# Mutations in a nanobody directed at a helix-turn-helix protein

The target was a DNA-binding helix-turn-helix protein from Anaerofustis stercorihominis, or possibly one domain of it.

Target sequence: MKIEEAFSIRIKYLLKEKGMTAEELSKKSDVSLNYINKLITGTAKNLHIQEMGQISIAFEMPLHEFLDDEVFHHLETKYTKK

Starting design, a 125-residue nanobody (VHH): QVQLVESGGGVVQPGRSLRLSCAASGSGFILIIMGWYRQAPGKQRELVASILASSGSTNYADSVKGRFTISRDNSKNTMYLQMNSLKPEDTAVYYCYAFVLARGLSGAAEVYKYWGQGTQVTVSS

Co-folded model of the target and the binder:
């Protein structure tokens, strides 16, 4: 799957687990609600590492902990040879 | 950029052990997963084992469970594959791989998969 899909799955799980709304996530992360909704639907474009970090911190975890989930074992290959 | 360097392959008799190493180097990336694939002659490349960079959570192919152990030294970005009770069926080129998150040319976060050059493991009597 693409990174956008994996990120969407992870966000939806954490919203449910923590009882948080998209509006609360937007406020805590300082990422616009419109963009949060695109992330949730897997249609967001140009997701930057800084925004990924802001969202993870809103869930009270560093980015490496956010990425530490089985969903990220199934990412599509976009690769550069050595 | 990320570079992966494997070592530790060789020729051994069935029932013996080998330990493979893979060192990741470079900058400007967040390491997500490291792992090993293998490819035997005339066969498709298959996943052997993977490890999450942060927690060390592991995943194994059924064919190697209980015999192979993947581990990681976070301080060195180095991963290991301990291969015990080796069988002739384990004969293959073993490739280290890594998934990383880095900034692409557009400035957006991108996932990149890097491969090592491979190391040969041969198990024969």
């Amino acid at each position: 799957m693409k990174i956008e899909e994996a990120f969407s799955i992870r966000i939806k799980y954490l919203l449910k687990e923590k009882g948080m709304t998209a509006e609360e996530l937007s406020k805590k992360s300082d990422v616009s609600l419109n963009y949060i909704n695109k992330l949730i639907t897997g249609t967001a474009k140009n997701l930057h590492i800084q925004e990924m970090g802001q969202i993870s911190i809103a869930f009270e975890m560093p980015l490496h902990e956010f990425l530490d989930d089985e969903v990220f074992h199934h990412l599509e290959t976009k690769y550069t040879k050595k | 950029q990320v570079q992966l360097v494997e070592s530790g392959g060789g020729v051994v008799q069935p029932g013996r052990s080998l330990r493979l190493s893979c060192a990741a180097s470079g900058s400007g990336f967040i390491l997500i997963i490291m792992g090993w694939y293998r490819q035997a002659p005339g066969k498709q490349r298959e996943l052997v084992a993977s490890i999450l960079a942060s927690s060390g959570s592991t995943n194994y192919a059924d064919s190697v469970k209980g015999r192979f152990t993947i581990s990681r030294d976070n301080s060195k970005n180095t991963m290991y594959l301990q291969m015990n009770s080796l069988k002739p069926e384990d004969t293959a080129v073993y490739y280290c791989y890594a998934f990383v998150l880095a900034r692409g040319l557009s400035g957006a976060a991108e996932v990149y998969k890097y491969w090592g050059q491979g190391t040969q493991v041969t198990v024969s009597s």

The site on the target combined helical residues, including I3, I49, M52 and L63 to E65, with loop residues, including N46 to H48, D68 and most of F72 to T80. Numbering ran sequentially along each chain and followed no antibody scheme. All structures were predicted, and the binding outcomes were computed from them rather than measured. Each mutant was made from the best design so far, initially the starting design.

## 1. A102→V and A109→E

Following A102→V and A109→E in the binder's CDR3 loop, the target was predicted to be bound worse than by the starting design. Neither design could be placed reliably on the target, so contacts could not explain the decline.

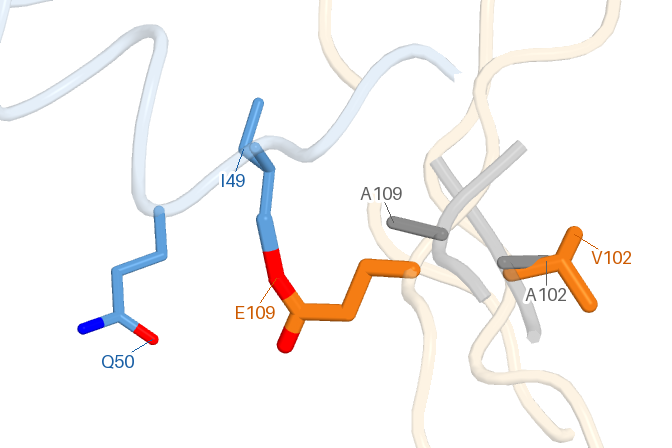
A102→V and A109→E near target I49 and Q50, with the old binder laid onto the new pose, old side chains gray, new ones orange and target residues blue. The close-ups each come from a single predicted structure, whose polar contacts are dashed; the discussion ignores those that don't recur across predictions.

## 2. A109→T

With A109→T alone, the binder was expected to bind less strongly. Threonine added a branched, polar side chain to CDR3, but the binding geometry remained uncertain.

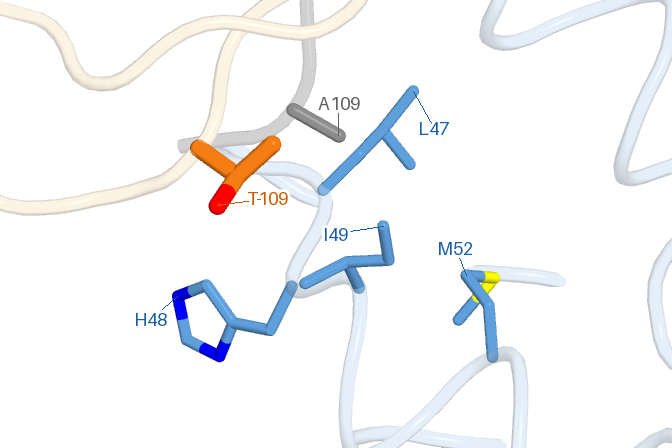
A109→T near target L47, H48, I49 and M52.

## 3. L52→I and L101→I

The mutant carrying L52→I in CDR2 and L101→I in CDR3 showed weaker predicted binding than the starting design. Both mutations kept a hydrophobic side chain while moving its branch nearer the backbone. No dependable pose emerged to show which mattered.

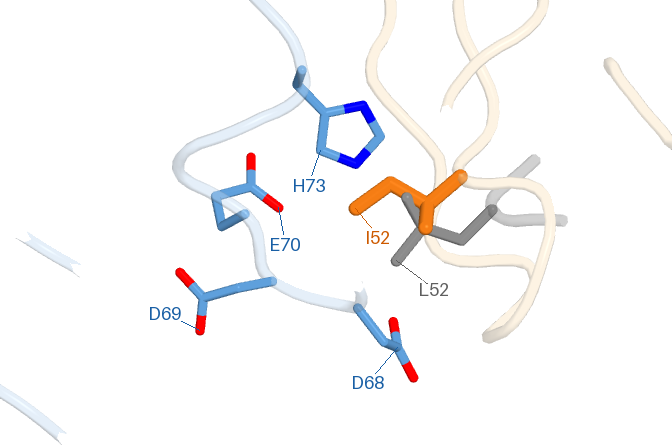
L52→I near target D68, D69, E70 and H73.

## 4. A109→W

After A109→W, the target was bound worse in the prediction, again without a settled pose. Glutamate, threonine and tryptophan had now all appeared here in poorer mutants, the last two as single mutations, suggesting that this CDR3 position preferred a small residue.

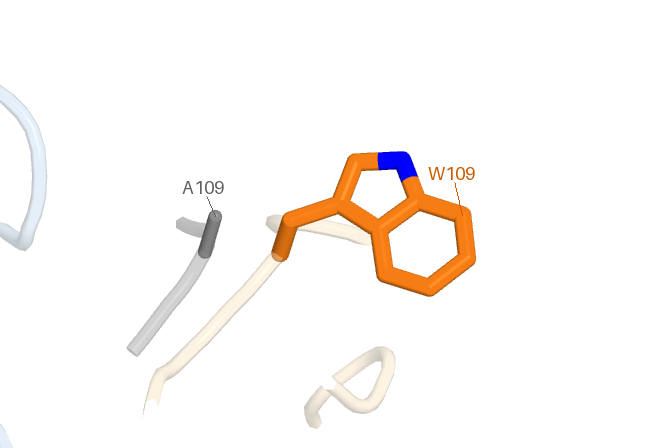
A109→W, with the old binder laid onto the new pose and no target residue near enough to draw.

## 5. F99→M and A108→S

Given F99→M and A108→S, the binder was predicted to bind about as strongly as before. CDR3 exchanged an aromatic ring for a flexible chain and gained a hydroxyl, but its placement stayed unresolved. The starting design was retained.

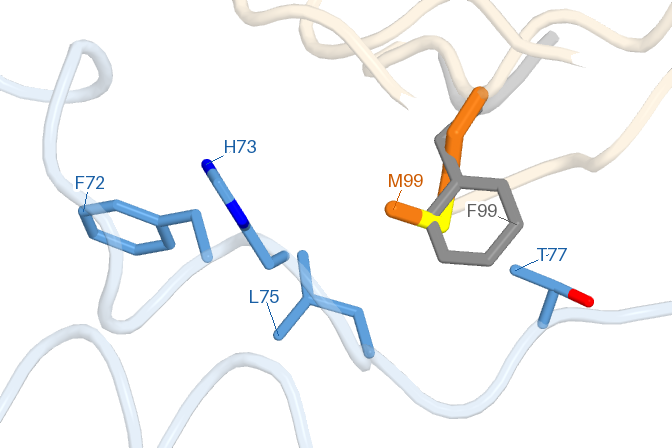
F99→M near target F72, H73, L75 and T77.

## 6. F99→E and A108→E

The F99→E and A108→E mutant showed weaker computed binding than the starting design. The added negative charges may have been costly to bury, although no trustworthy pose was available to support that reading.

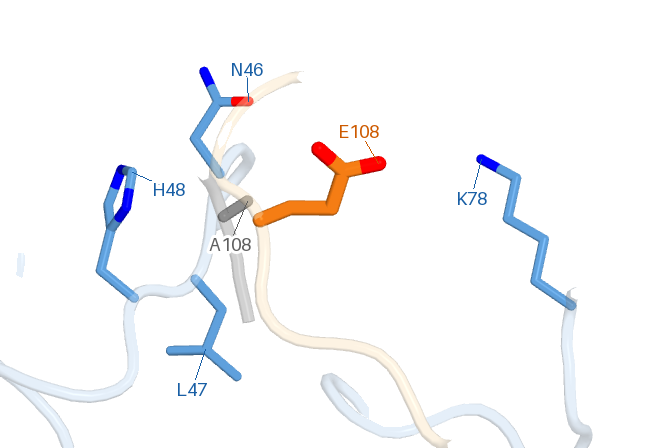
A108→E near target N46, L47, H48 and K78.

## 7. F99→R

Following F99→R, the target was expected to be bound worse. The pose was still in doubt, but both charges at position 99 had now accompanied a decline, hinting at a preference for a nonpolar side chain.

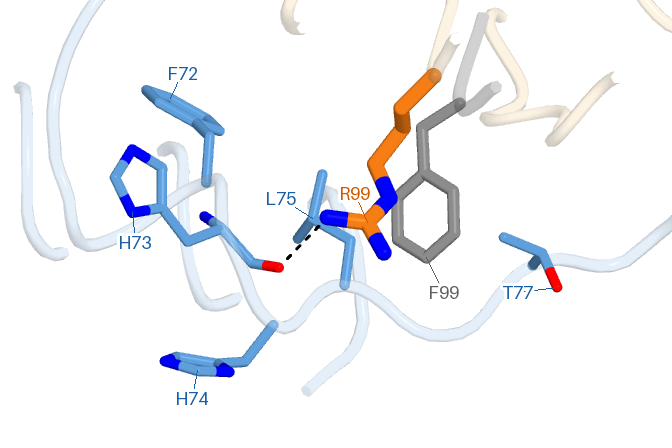
F99→R near target F72, H73, L75 and T77.

## 8. S50→Y and S54→I

With S50→Y and S54→I, the binder was modelled as binding about as strongly as the starting design. Replacing two CDR2 serines with bulkier residues did not settle its position on the target, and neither mutation was kept.

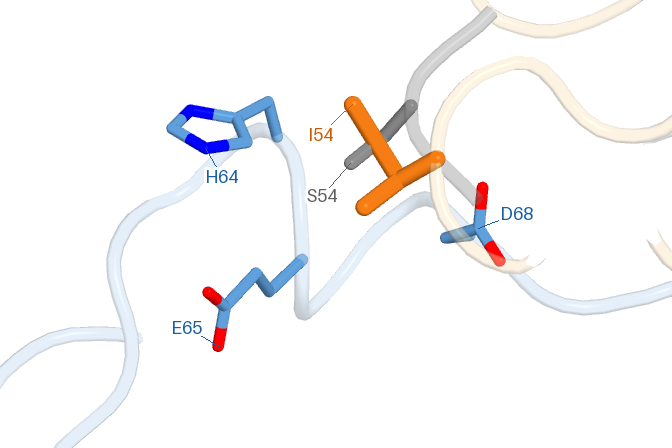
S54→I near target H64, E65 and D68.

## 9. F99→M and R103→S

The F99→M and R103→S mutant showed stronger predicted binding and became the best design so far. A credible pose appeared, in which M99 grazed target F72 and H73, and S103 made slight contact with target I49.

Such light contacts hardly explained the gain. Removing a long, charged arginine near a hydrophobic residue may have helped, particularly as F99→M had brought no gain alongside A108→S. Neither CDR3 mutation was tested alone, however, and both were carried forward.

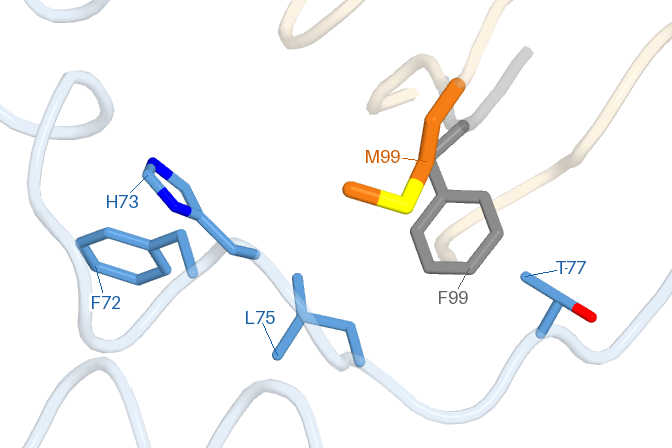
F99→M near target F72, H73, L75 and T77.

## 10. V111→L and Y114→R

After V111→L and Y114→R in CDR3, the target was predicted to be bound far worse than by the best design so far. V111 had nestled against target I3, L75 and T77, with a backbone-to-backbone hydrogen bond to K78, whereas Y114 had no consistent partner. The mutant lost its defined pose. Leucine may have been too large to allow that backbone pairing, though the new arginine could also have contributed.

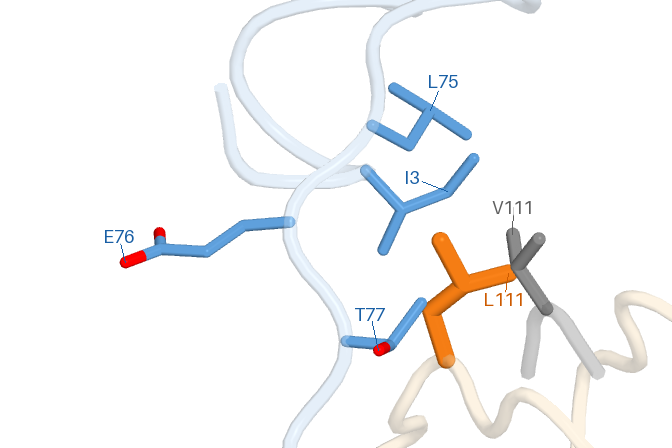
V111→L near target I3, L75, E76 and T77.

## 11. S55→K and A108→Y

Carrying S55→K and A108→Y, the binder was expected to bind about as strongly as before. In CDR2, K55 kept the backbone hydrogen bond to target D68 but replaced serine's side-chain bond with packing. In CDR3, Y108 retained alanine's contact with target N46 and also reached H48, while M99 gained contact with target L75. The extra packing may only have offset the lost bond, and the mutations were dropped.

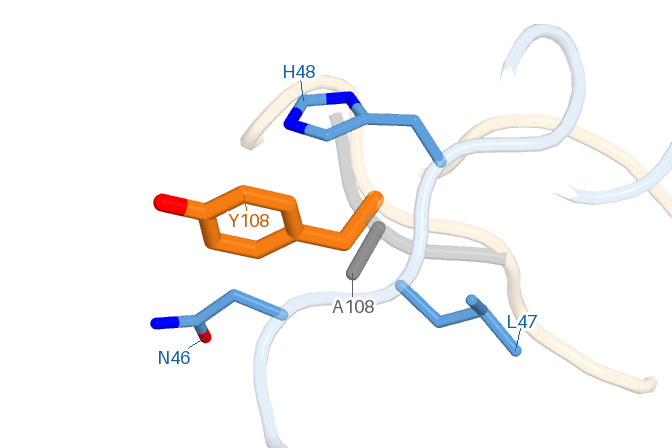
A108→Y near target N46, L47 and H48.

## 12. L52→N and S103→W

The L52→N and S103→W mutant showed weaker computed binding than the best design so far. L52 had rested against target D68 and H73, and S103 had brushed I49, but the pose now became unreliable. Either the loss of nonpolar surface at 52 or the return of bulk at 103 could have been responsible.

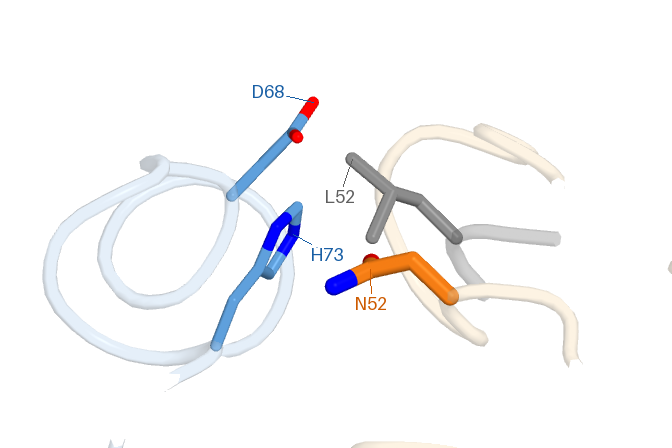
L52→N near target D68 and H73.

## 13. I30→M

Following I30→M in CDR1, the target was bound worse in the prediction. I30 had lain against target L63 and H64, and the mutant could no longer be placed with confidence. Since methionine is also hydrophobic, this helical patch probably favored the compact, branched shape of isoleucine.

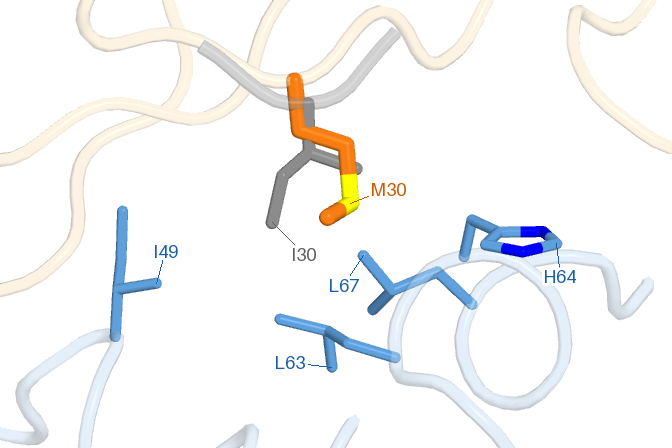
I30→M near target I49, L63, H64 and L67.

## 14. S54→Y

With S54→Y in CDR2, the binder was predicted to bind more strongly, and it became the best design so far. Serine had contacted target H64 and D68 and formed a backbone hydrogen bond to D68. Tyrosine preserved these interactions and extended the packing to E65. Its broad ring probably helped by covering helix surface that serine could not reach.

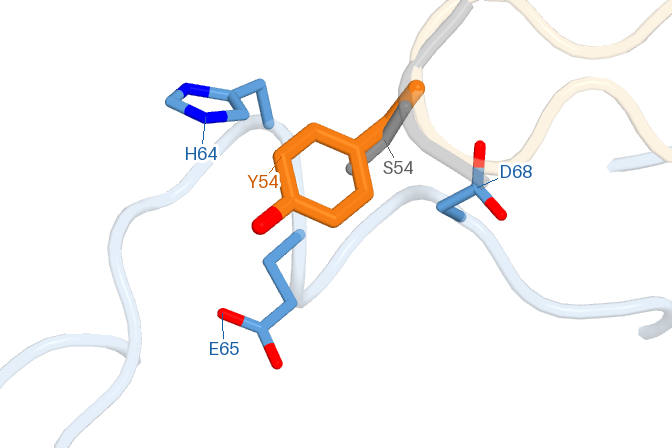
S54→Y near target H64, E65 and D68.

## 15. G107→T and Y112→D

The G107→T and Y112→D mutant showed weaker modelled binding than the best design so far. In CDR3, G107 had made a backbone hydrogen bond to target H48, and Y112 had lain against K78 and T80. Afterwards, T107 only skimmed target K45, and D112 lightly met I3 and L47.

The binder had shifted. Its I30 gained target I49, and its I32 gained L67 and F72, but Y54 lost its E65 contact and its backbone bond to D68, and A108 left N46. Restricting the flexible glycine or removing the aromatic ring may have unseated CDR3.

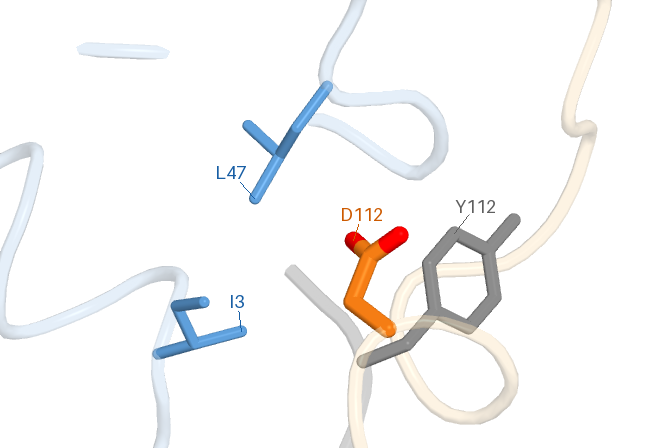
Y112→D near target I3 and L47, with the old binder laid onto the new pose.

## 16. L52→T and S55→Y

After L52→T and S55→Y, the target was predicted to be bound far better, and this mutant became the best design so far. T52 kept leucine's packing against target D68 and H73 and added a hydrogen bond to D68. Y55 gave up serine's side-chain bond to D68 but kept the backbone one, hydrogen-bonded to E65 and lay against both acidic residues.

CDR2 thus offered a hydroxyl to each carboxylate, a plausible basis for the gain, although the two mutations were not tested separately.

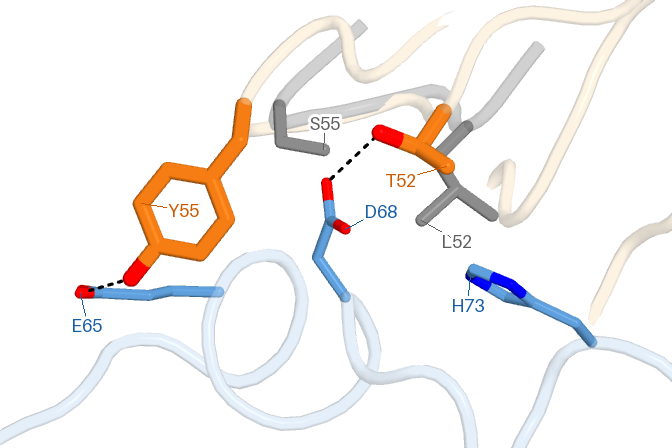
L52→T and S55→Y near target E65, D68 and H73.

## 17. L31→E and E110→G

Given L31→E and E110→G, the binder was expected to bind less strongly. Position 31 in CDR1 made only marginal contact with target H64 both before and after. In CDR3, E110 had leaned on target K78 and formed a salt bridge with it, whereas glycine made no lasting contact. Losing that charge pair was the likelier cause.

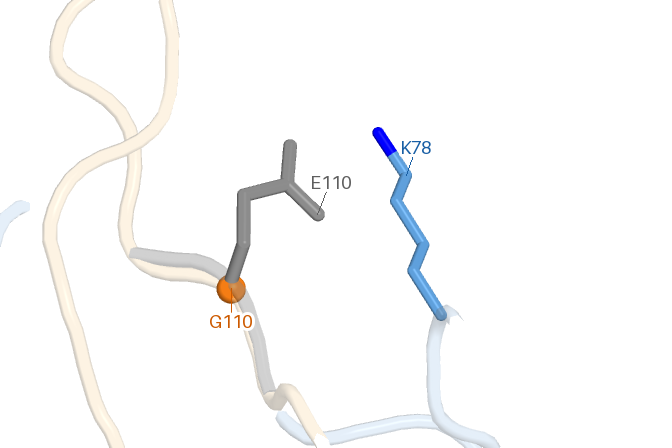
E110→G near target K78.

## 18. T52→A and Y55→T

The T52→A and Y55→T mutant showed far weaker predicted binding than the best design so far. A52 lost target D68 and scarcely reached H73. T55 contacted and hydrogen-bonded to D68, but lacked tyrosine's backbone bond and its hold on E65.

Binder I30 also lost target H64, and Y54 lost P62 and E65. New contacts of binder Y114 with target T80, and of W115 with Y79, did not compensate. Together, T52 and Y55 appeared to anchor this side of the interface.

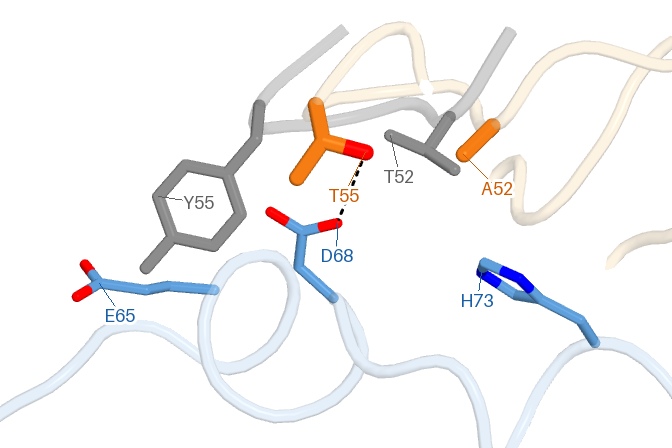
T52→A and Y55→T near target E65, D68 and H73.

## 19. I33→G and Y112→D

Following I33→G and Y112→D, the target was expected to be bound far worse. Glycine removed the CDR1 contact between I33 and target H73, while position 112 moved from target K78 to Y79. Binder M99 also lost H73 and T77, and L101 lost I3. Removing isoleucine may have loosened the surrounding packing, but Y112→D had appeared in an earlier weakened mutant too, so the cause could not be assigned.

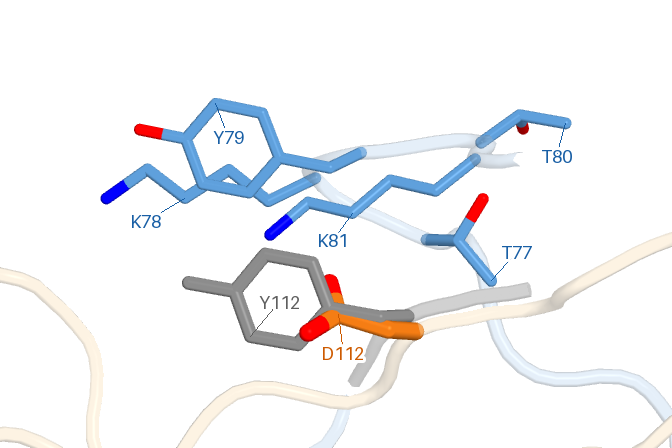
Y112→D near target T77, K78, Y79 and T80.

## The final design and the target's preferences

The best design overall was mutant 16, which carried L52→T, S54→Y, S55→Y, F99→M and R103→S. Its predicted binding was far better than that of the starting design, and its interface was modelled with moderate confidence.

Final sequence: QVQLVESGGGVVQPGRSLRLSCAASGSGFILIIMGWYRQAPGKQRELVASITAYYGSTNYADSVKGRFTISRDNSKNTMYLQMNSLKPEDTAVYYCYAMVLASGLSGAAEVYKYWGQGTQVTVSS

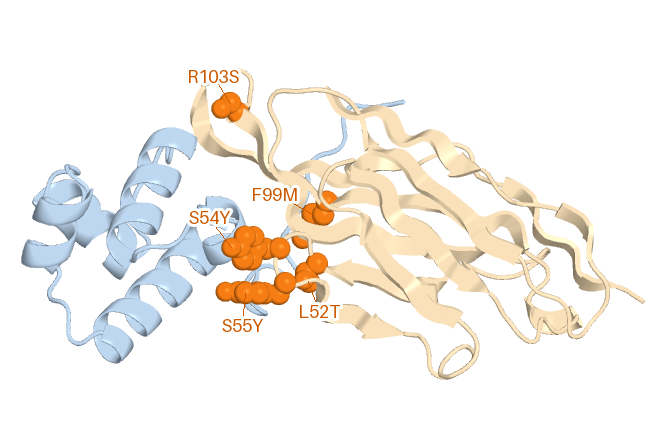
The whole final complex, with the target pale blue, the binder pale orange and side chains that differ from the start as orange spheres.

Around target E65 and D68, the predictions favored CDR2 residues that combined packing with hydrogen bonding: threonine at 52 and tyrosines at 54 and 55. Beside them, branched hydrophobic residues suited CDR1, with I30 against target L63 and H64, and I33 against H73.

In CDR3, the favored design placed nonpolar M99, L101 and V111 over a surface that included target I3, I49, M52, L75 and T77. Small G107 and A109 formed backbone hydrogen bonds to target H48 and L47, respectively. Target K78 was held by acidic E110, the backbone of V111 and aromatic Y112.

The predictions disfavored methionine at 30, arginine at 99 and larger residues at 109. Less certainly, because these mutations came in pairs, they also argued against bulk at 103, 107 or 111, aspartate at 112, and trimming the side chains at 33, 52, 55 or 110.